# Substitutions in a minibinder against a Roseobacteraceae DUF309 protein

The starting design was a 63-residue minibinder that laid its second and third helices against a largely helical surface of the target, a DUF309 domain-containing protein from Roseobacteraceae.

Target sequence: MTPPPAWRPPHAYVPGQTPRHADGLFDRFGFDIDDIKGSDRWGLALAFIRDGYFWEAHELLEPIWIALPEESAERRIVQGLIQMANAGLKRRMKRDKAVARLEAIAQDLLAGARGHPGKAILGLNDSEIEALWRSALHRLPQAI

Starting design: SSIHEAIIQAVLQLMISNKEKGFTVEDERLVQSVVDSITRISKDKEFNKRLKRMFLRFILDEV

Backbone model:
């Protein structure tokens, strides 16, 4: 298994605090719909959540989400990770009501993606999802 | 197209209307169902991307 790219953006974009990134900055990181978990874009998105690049993780995950079939467990997990990253960004912006709303949405999505307890989806088991959540929000999820 | 723009504005107004009440998990599920229905019927890939992106970013872009 290849580690994700080591590259990081010049800064984490936080609206009102840091500058916007240039358009197309993440276009070079691709994915294969038949092997998302092995793709550079996926691995980098997970690394960005761990490292606090939340707006950037959303940007990486969005094309993957768009490409996935509606009602698939994979799309539901990717959407849950997007909303987790959005919650992390709102936490950086100190928008507590938005954090709470996004957490509830993310928890619902992530819980619903699990058809069976302990099943890995896109290479993520429950423990790995919890670790990402702790990285983004610095607390335990209520139901994942 | 003018139809696509009208749809985007209608979905946006639906989300704005529910924001005043505190946008819930149930509201998110309802709006997602609407977005999925529209994008299942539509064959315009760029319009579908715009609508999906607007949906994913609504709470994020609000502030």
């Amino acid at each position: 298994m290849t580690p994700p790219p080591a590259w990081r953006p010049p800064h984490a974009y936080v609206p009102g605090q840091t500058p916007r990134h240039a358009d197309g900055l993440f276009d070079r990181f691709g994915f294969d719909i038949d092997d998302i978990k092995g793709s550079d874009r996926w691995g980098l998105a997970l690394a960005f959540i761990r490292d606090g690049y939340f707006w950037e993780a959303h940007e990486l995950l969005e094309p993957i989400w768009i490409a996935l079939p509606e009602e698939s467990a994979e799309r539901r997990i990717v959407q849950g990770l997007i909303q987790m990253a959005n919650a992390g960004l709102k936490r950086r912006m100190k928008r507590d009501k938005a954090v709470a709303r996004l957490e509830a949405i993310a928890q619902d999505l992530l819980a619903g993606a699990r058809g069976h307890p302990g099943k890995a989806i896109l290479g993520l088991n429950d423990s790995e999802i919890e670790a990402l959540w702790r990285s983004a929000l610095h607390r335990l999820p209520q139901a994942i | 197209s003018s139809i696509h723009e009208a749809i985007i504005q209608a979905v946006l107004q639906l989300m704005i209307s529910n924001k005043e009440k505190g946008f819930t998990v149930e509201d998110e599920r309802l709006v997602q169902s609407v977005v999925d229905s529209i994008t299942r019927i539509s064959k315009d890939k760029e319009f579908n991307k715009r609508l999906k992106r607007m949906f994913l970013r609504f709470i994020l872009d609000e502030v």

Binder helix 2 ran from V25, beside target A104, I105 and D108, past target Q79 to D36 and R40, beside the target loop residue E70. On helix 3, F55 and L56 lay against target W65, R53 and R57 faced an acidic patch formed by target E59 and E62, and L60 reached target H58, N86, L89 and K90. All structures and binding outcomes were computed, and none was tested by experiment. Each variant was made from, and compared with, the best design so far, called the reference.

1. R40E reversed the charge of a helix 2 arginine that formed a salt bridge with target E70. Predicted binding was far weaker, and the binder could not be placed reliably on the target. Facing E70 with another carboxylate probably turned an attraction into a repulsion.

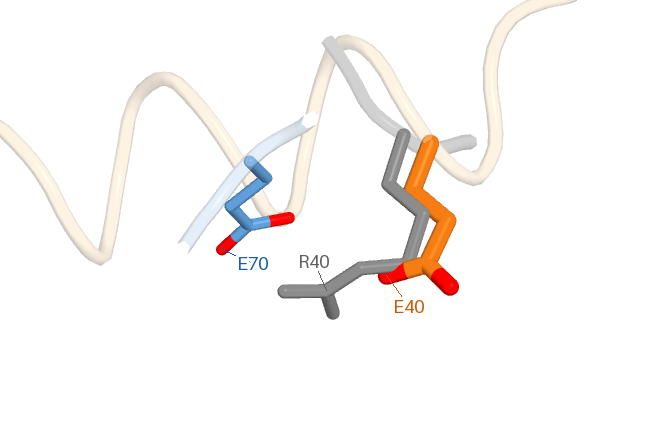
R40E beside target E70, with the old side chain in gray, the new one in orange and the target residue in blue. The close-ups each come from a single predicted structure, whose polar contacts are dashed; the discussion ignores those that don't recur across predictions.

2. V25S put a small polar side chain on helix 2, where valine had rested against target A104, I105 and D108. The variant was a poorer predicted binder. Serine still met I105 and D108 but no longer A104, suggesting that valine's methyl groups covered this partly nonpolar surface better.

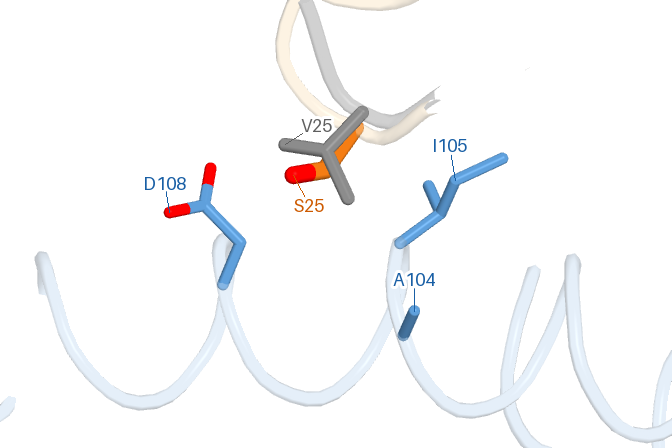
V25S with target A104, I105 and D108.

3. R53N shortened a helix 3 residue that lay along target E62 and paired with its charge. The modelled interface deteriorated sharply. Asparagine only grazed target E62 and I66, and binder L56 lost its contact with target I82. The new side chain was probably too short to cover this surface.

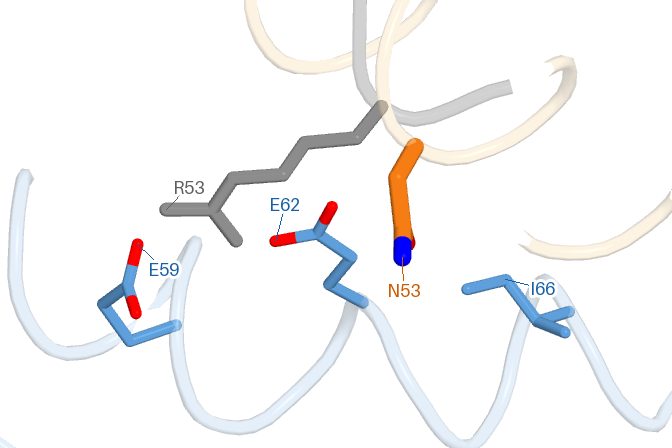
R53N with target E59, E62 and I66.

4. D36Y replaced a helix 2 aspartate that formed a salt bridge with target R75 while sitting against the like-charged target E70. The substitution was computed to be highly unfavorable, and no dependable bound arrangement emerged. Any relief of repulsion from E70 was presumably outweighed by losing the R75 pairing or by the bulk of the ring.

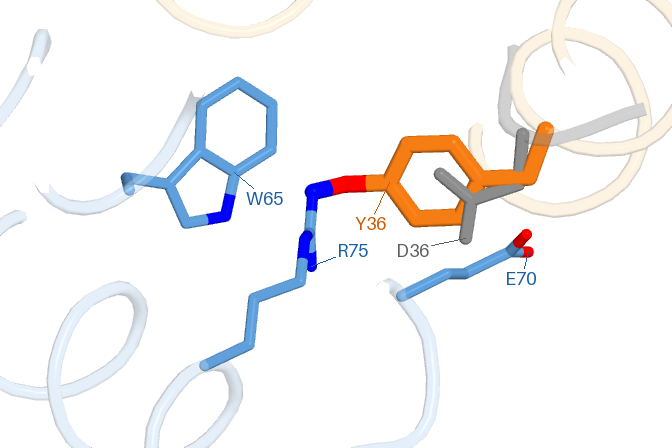
D36Y with target W65, E70 and R75.

5. R57L exchanged a helix 3 arginine, salt-bridged to target E59 and E62, for an aliphatic residue. Predicted binding was much weaker. Leucine found no consistent partner on the target, probably because a purely nonpolar side chain had little to offer the carboxylates.

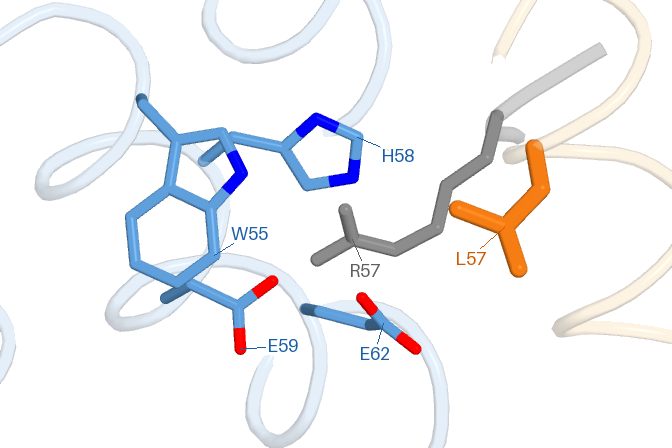
R57L with target W55, H58, E59 and E62.

6. R57F placed an aromatic ring where the same arginine had paired with target E59 and E62. The modelled interface deteriorated, though less than with leucine. The salt bridges were gone, but the ring settled against target W55 and H58, which may have been partial compensation.

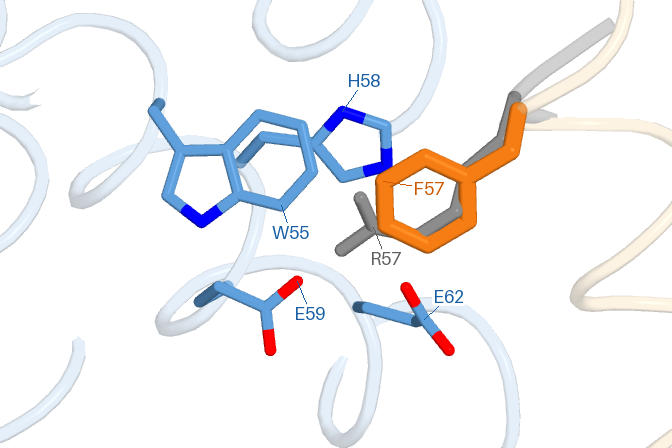
R57F with target W55, H58, E59 and E62.

7. L56I changed the branching of a helix 3 leucine nestled against target E62, W65 and I82. This was computed to be unfavorable. Isoleucine touched the same residues, and binder E28 gained a hydrogen bond to target Q83, so the contacts did not explain the result. A β-branched side chain may have suited the helix or the site less well.

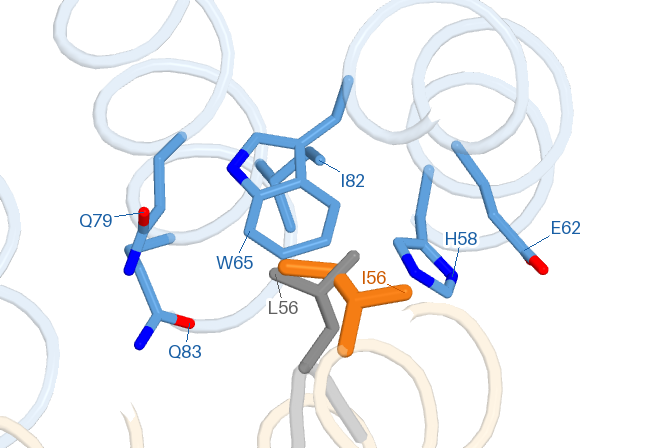
L56I with target residues including E62, W65, I82 and Q83.

8. L56S put serine in place of the same leucine, against target E62, W65 and I82. The variant was a far poorer predicted binder, with no well-defined position on the target. A small hydroxyl-bearing side chain probably could not replace leucine's nonpolar packing.

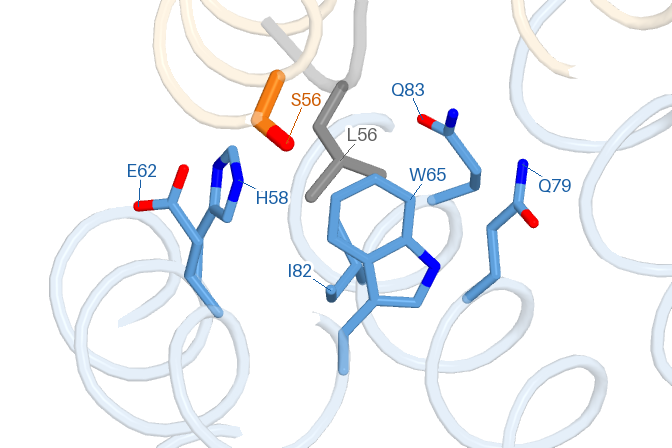
L56S with target residues including E62, W65 and I82.

9. R53K substituted lysine for the arginine that lay along target E62 and formed a salt bridge with it. Predicted binding was essentially unchanged, and the starting design remained the reference. Lysine rested against target E62 and I66 without the salt bridge. Taken with R53N, this suggested that a long, basic side chain mattered more than that particular ion pair.

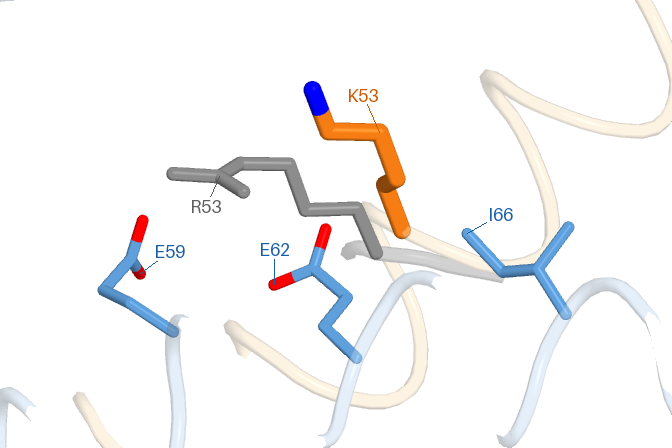
R53K with target E59, E62 and I66.

10. F55Y added a hydroxyl to the helix 3 ring that leaned on target W65. The modelled interface improved, and this variant became the reference. Tyrosine kept the W65 contact and formed a hydrogen bond to target Q79, a likely source of the gain. Elsewhere, the backbone of binder G22 bonded to target R101, binder F23 met target I105, and binder L60 reached target W55.

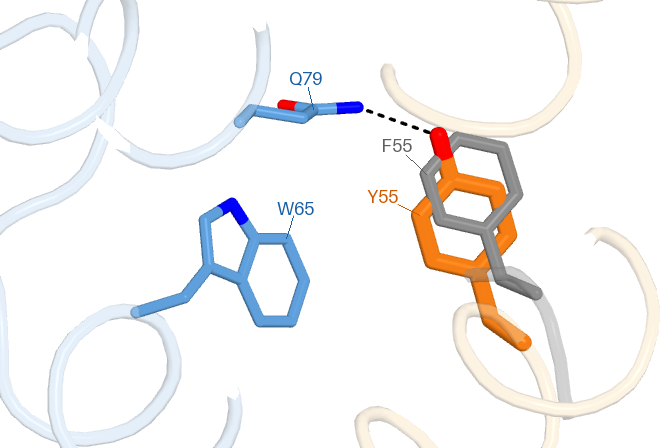
F55Y with target W65 and Q79.

11. E28Q neutralized a helix 2 glutamate that hydrogen-bonded to target Q79 and lay against target I105. Predicted binding was stronger, making E28Q/F55Y the reference. Glutamine kept the I105 contact but not the Q79 bond. The backbone of binder V63 gained a hydrogen bond to target R101, while binder L56 lost touch with target I82. A neutral amide may have been easier than a carboxylate to shield from water beside I105.

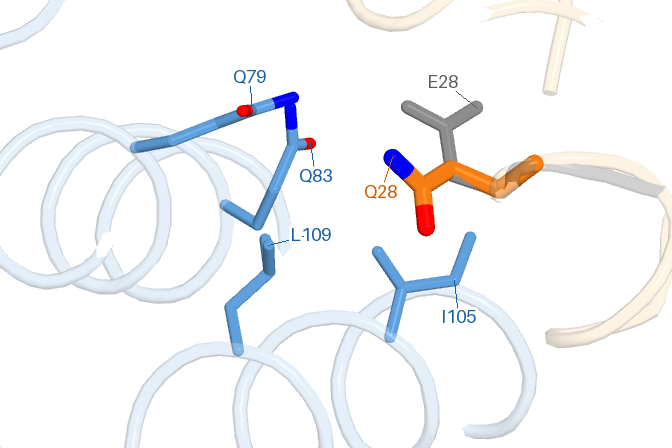
E28Q with target Q79, Q83, I105 and L109.

12. G22N gave a side chain to the binder loop glycine whose backbone bonded to target R101. The substitution was computed to be strongly unfavorable. Asparagine made its own hydrogen bond to R101, but binder F23, Y55 and L60 lost their respective contacts with target I105, Q79 and W55. Glycine may have permitted a loop shape that helped seat the rest of the binder.

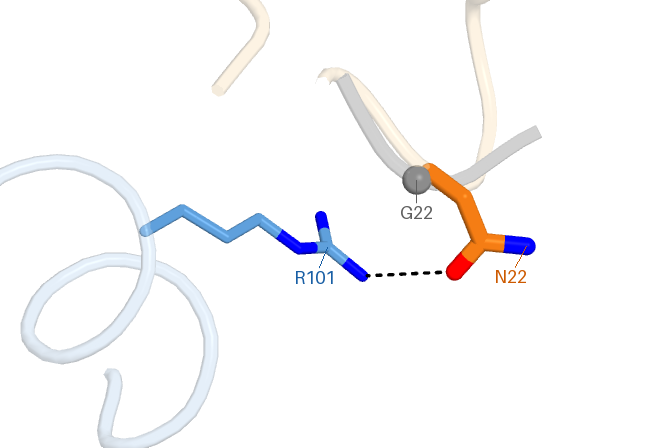
G22N with target R101.

13. R29N removed the helix 2 arginine that formed a salt bridge with target D108. The result was a much poorer predicted binder. Asparagine made no persistent contact, and binder G22, F23 and V25 lost their respective links to target R101, I105 and A104. Binder L56 regained target I82 and the L60 backbone bonded to target N86, but these did not compensate. The salt bridge probably held this end of helix 2 and the adjoining loop in place.

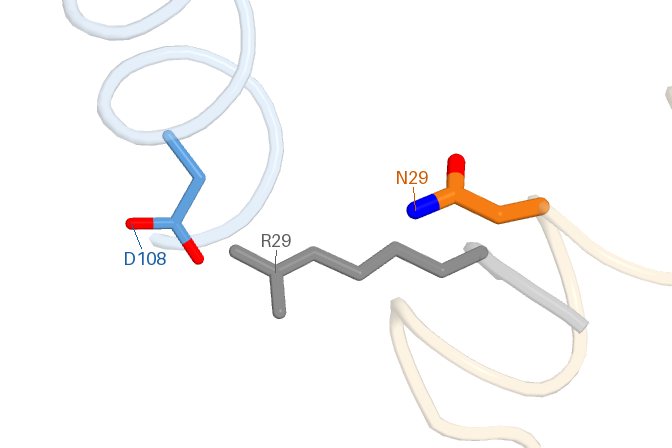
R29N with target D108.

14. L56K introduced a positive charge where leucine now lay against target E62 and W65. The modelled interface deteriorated severely. The binder shifted, with lysine pairing with target E59 and resting on target W55 and H58, while binder F23, V25 and Q28 gathered around target R101. The charge apparently favored a different, less complementary placement over leucine's site beside W65.

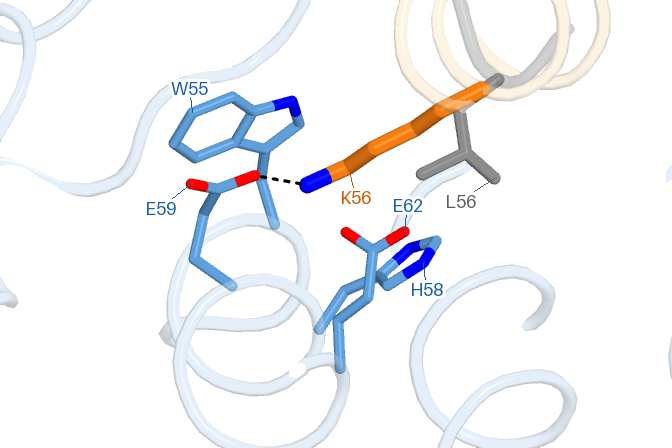
L56K with target W55, H58, E59 and E62, with the old binder laid onto the new pose.

15. D36S put a small neutral residue in place of the aspartate that paired with target R75 and abutted target E70. Predicted binding was far weaker. Serine hydrogen-bonded to E70, which also engaged binder T39 and K52, while binder R40 switched from E70 to target E71. Since a small and a large replacement both fared badly, the aspartate's pairing with R75 was probably the important feature.

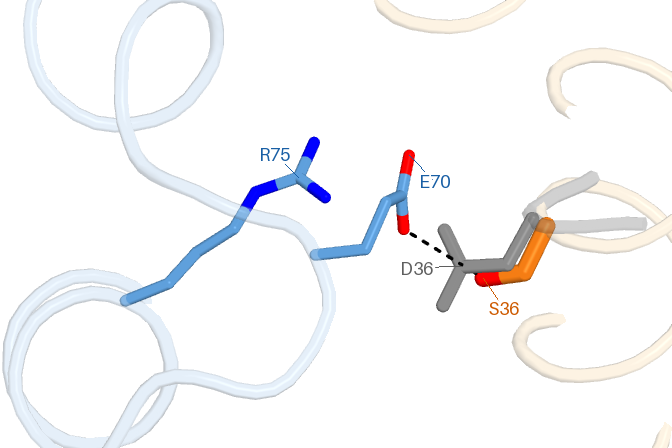
D36S with target E70 and R75.

16. K52F replaced a helix 3 lysine that lay across target W65 and I66 and hydrogen-bonded to the I66 backbone. This was computed to be unfavorable. Phenylalanine kept only W65, and the binder moved so that its F23 and V25 left target I105 for target R101. Lysine's flexible chain and hydrogen-bonding tip probably fixed the placement in a way the ring could not.

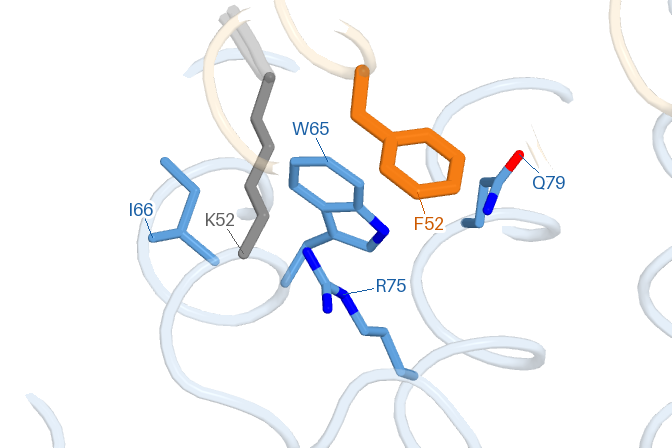
K52F with target W65, I66, R75 and Q79.

17. R57Q put a neutral amide in place of the arginine bridging target E59 and E62. Predicted binding stayed about the same, and the reference kept its arginine. Glutamine only brushed target H58, E59 and E62, and binder L60 lost contact with target W55. The salt bridges thus appeared dispensable, at least in this reference. The earlier leucine and phenylalanine variants may have suffered more from placing nonpolar groups beside the acidic patch than from losing the charge.

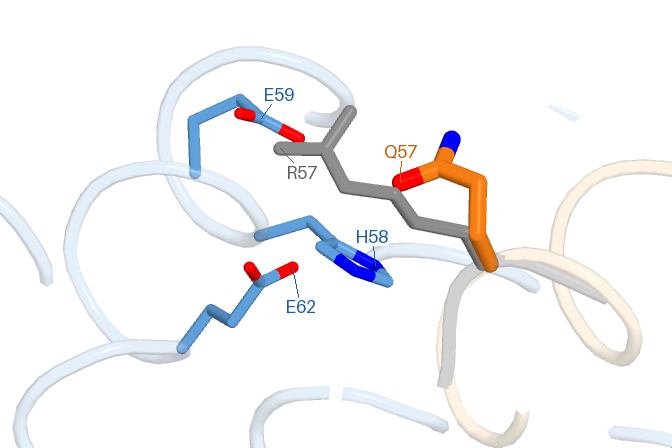
R57Q with target H58, E59 and E62.

18. F23M swapped the binder loop ring resting on target I105 for a flexible side chain. The modelled interface deteriorated greatly. Methionine made only glancing contact with target R101. Binder G22 and V63 lost their backbone bonds to R101, and binder Y55 lost its bond to target Q79. Binder I59 picked up target Q83 and N86, while binder R29 approached the like-charged target R76. The rigid ring may have braced the loop and, through it, more distant contacts.

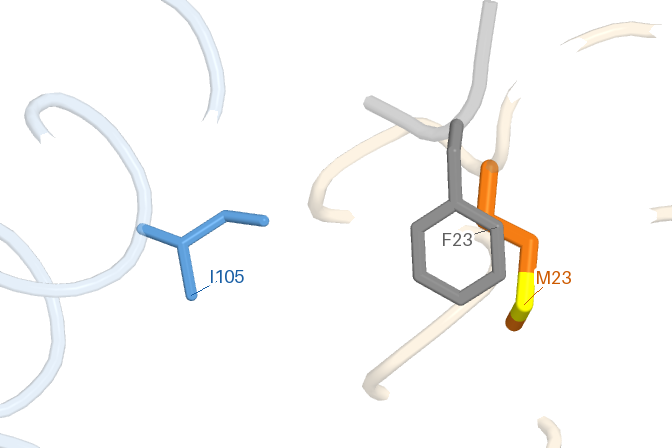
F23M with target I105.

19. L60V shortened a helix 3 leucine that touched target W55, H58 and N86 and bonded through its backbone to target K90. The variant was a poorer predicted binder. Valine retained all of these partners except W55, so reduced reach was a possible cause. Because R57Q had lost that same contact without penalty, valine's lower helix propensity may also have mattered.

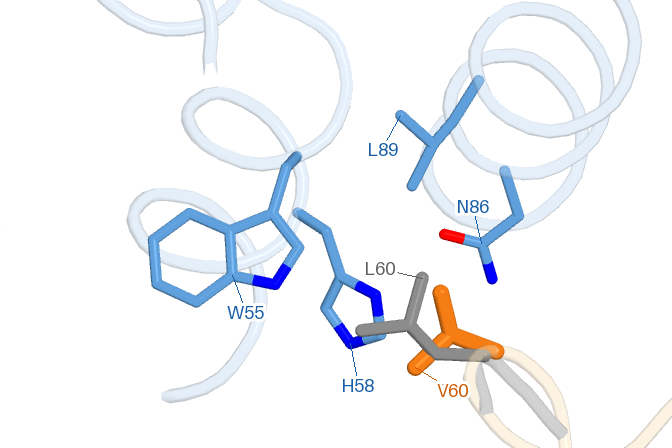
L60V with target W55, H58, N86 and L89.

The best design overall was E28Q/F55Y, a far better predicted binder than the starting design, with a confidently modelled interface.

Final design: SSIHEAIIQAVLQLMISNKEKGFTVEDQRLVQSVVDSITRISKDKEFNKRLKRMYLRFILDEV

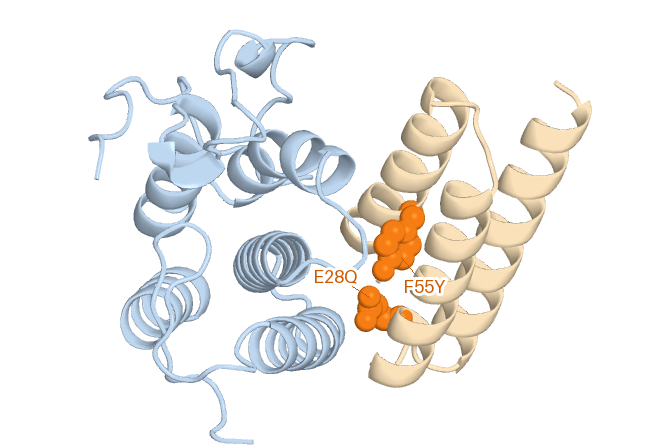
The final complex, with the target in pale blue, the binder in pale orange and the substituted side chains Q28 and Y55 as orange spheres.

The predictions favored a binder whose helix 3 covers target W65 with closely matched side chains. Position 56 did best as leucine, and a β-branched, small polar or charged replacement was unfavorable. Tyrosine at 55 combined packing on W65 with a hydrogen bond to target Q79, lysine at 52 combined it with a bond to the target I66 backbone, and leucine at 60 extended the interface to target W55, H58 and N86. Beside target E59 and E62 there was more latitude: position 53 accepted arginine or lysine but not the shorter asparagine, and position 57 accepted arginine or glutamine but neither nonpolar residue tried.

Around target R101 and I105, the predictions favored glycine at 22 and phenylalanine at 23 in the binder loop, followed by valine at 25 and neutral glutamine at 28. Further along helix 2 they favored complementary charges, with binder R29, D36 and R40 facing target D108, R75 and E70, respectively. The changes to avoid were removing or reversing those charges, altering those loop residues and disturbing the packing on W65. Such changes weakened predicted binding even when they created new hydrogen bonds or salt bridges.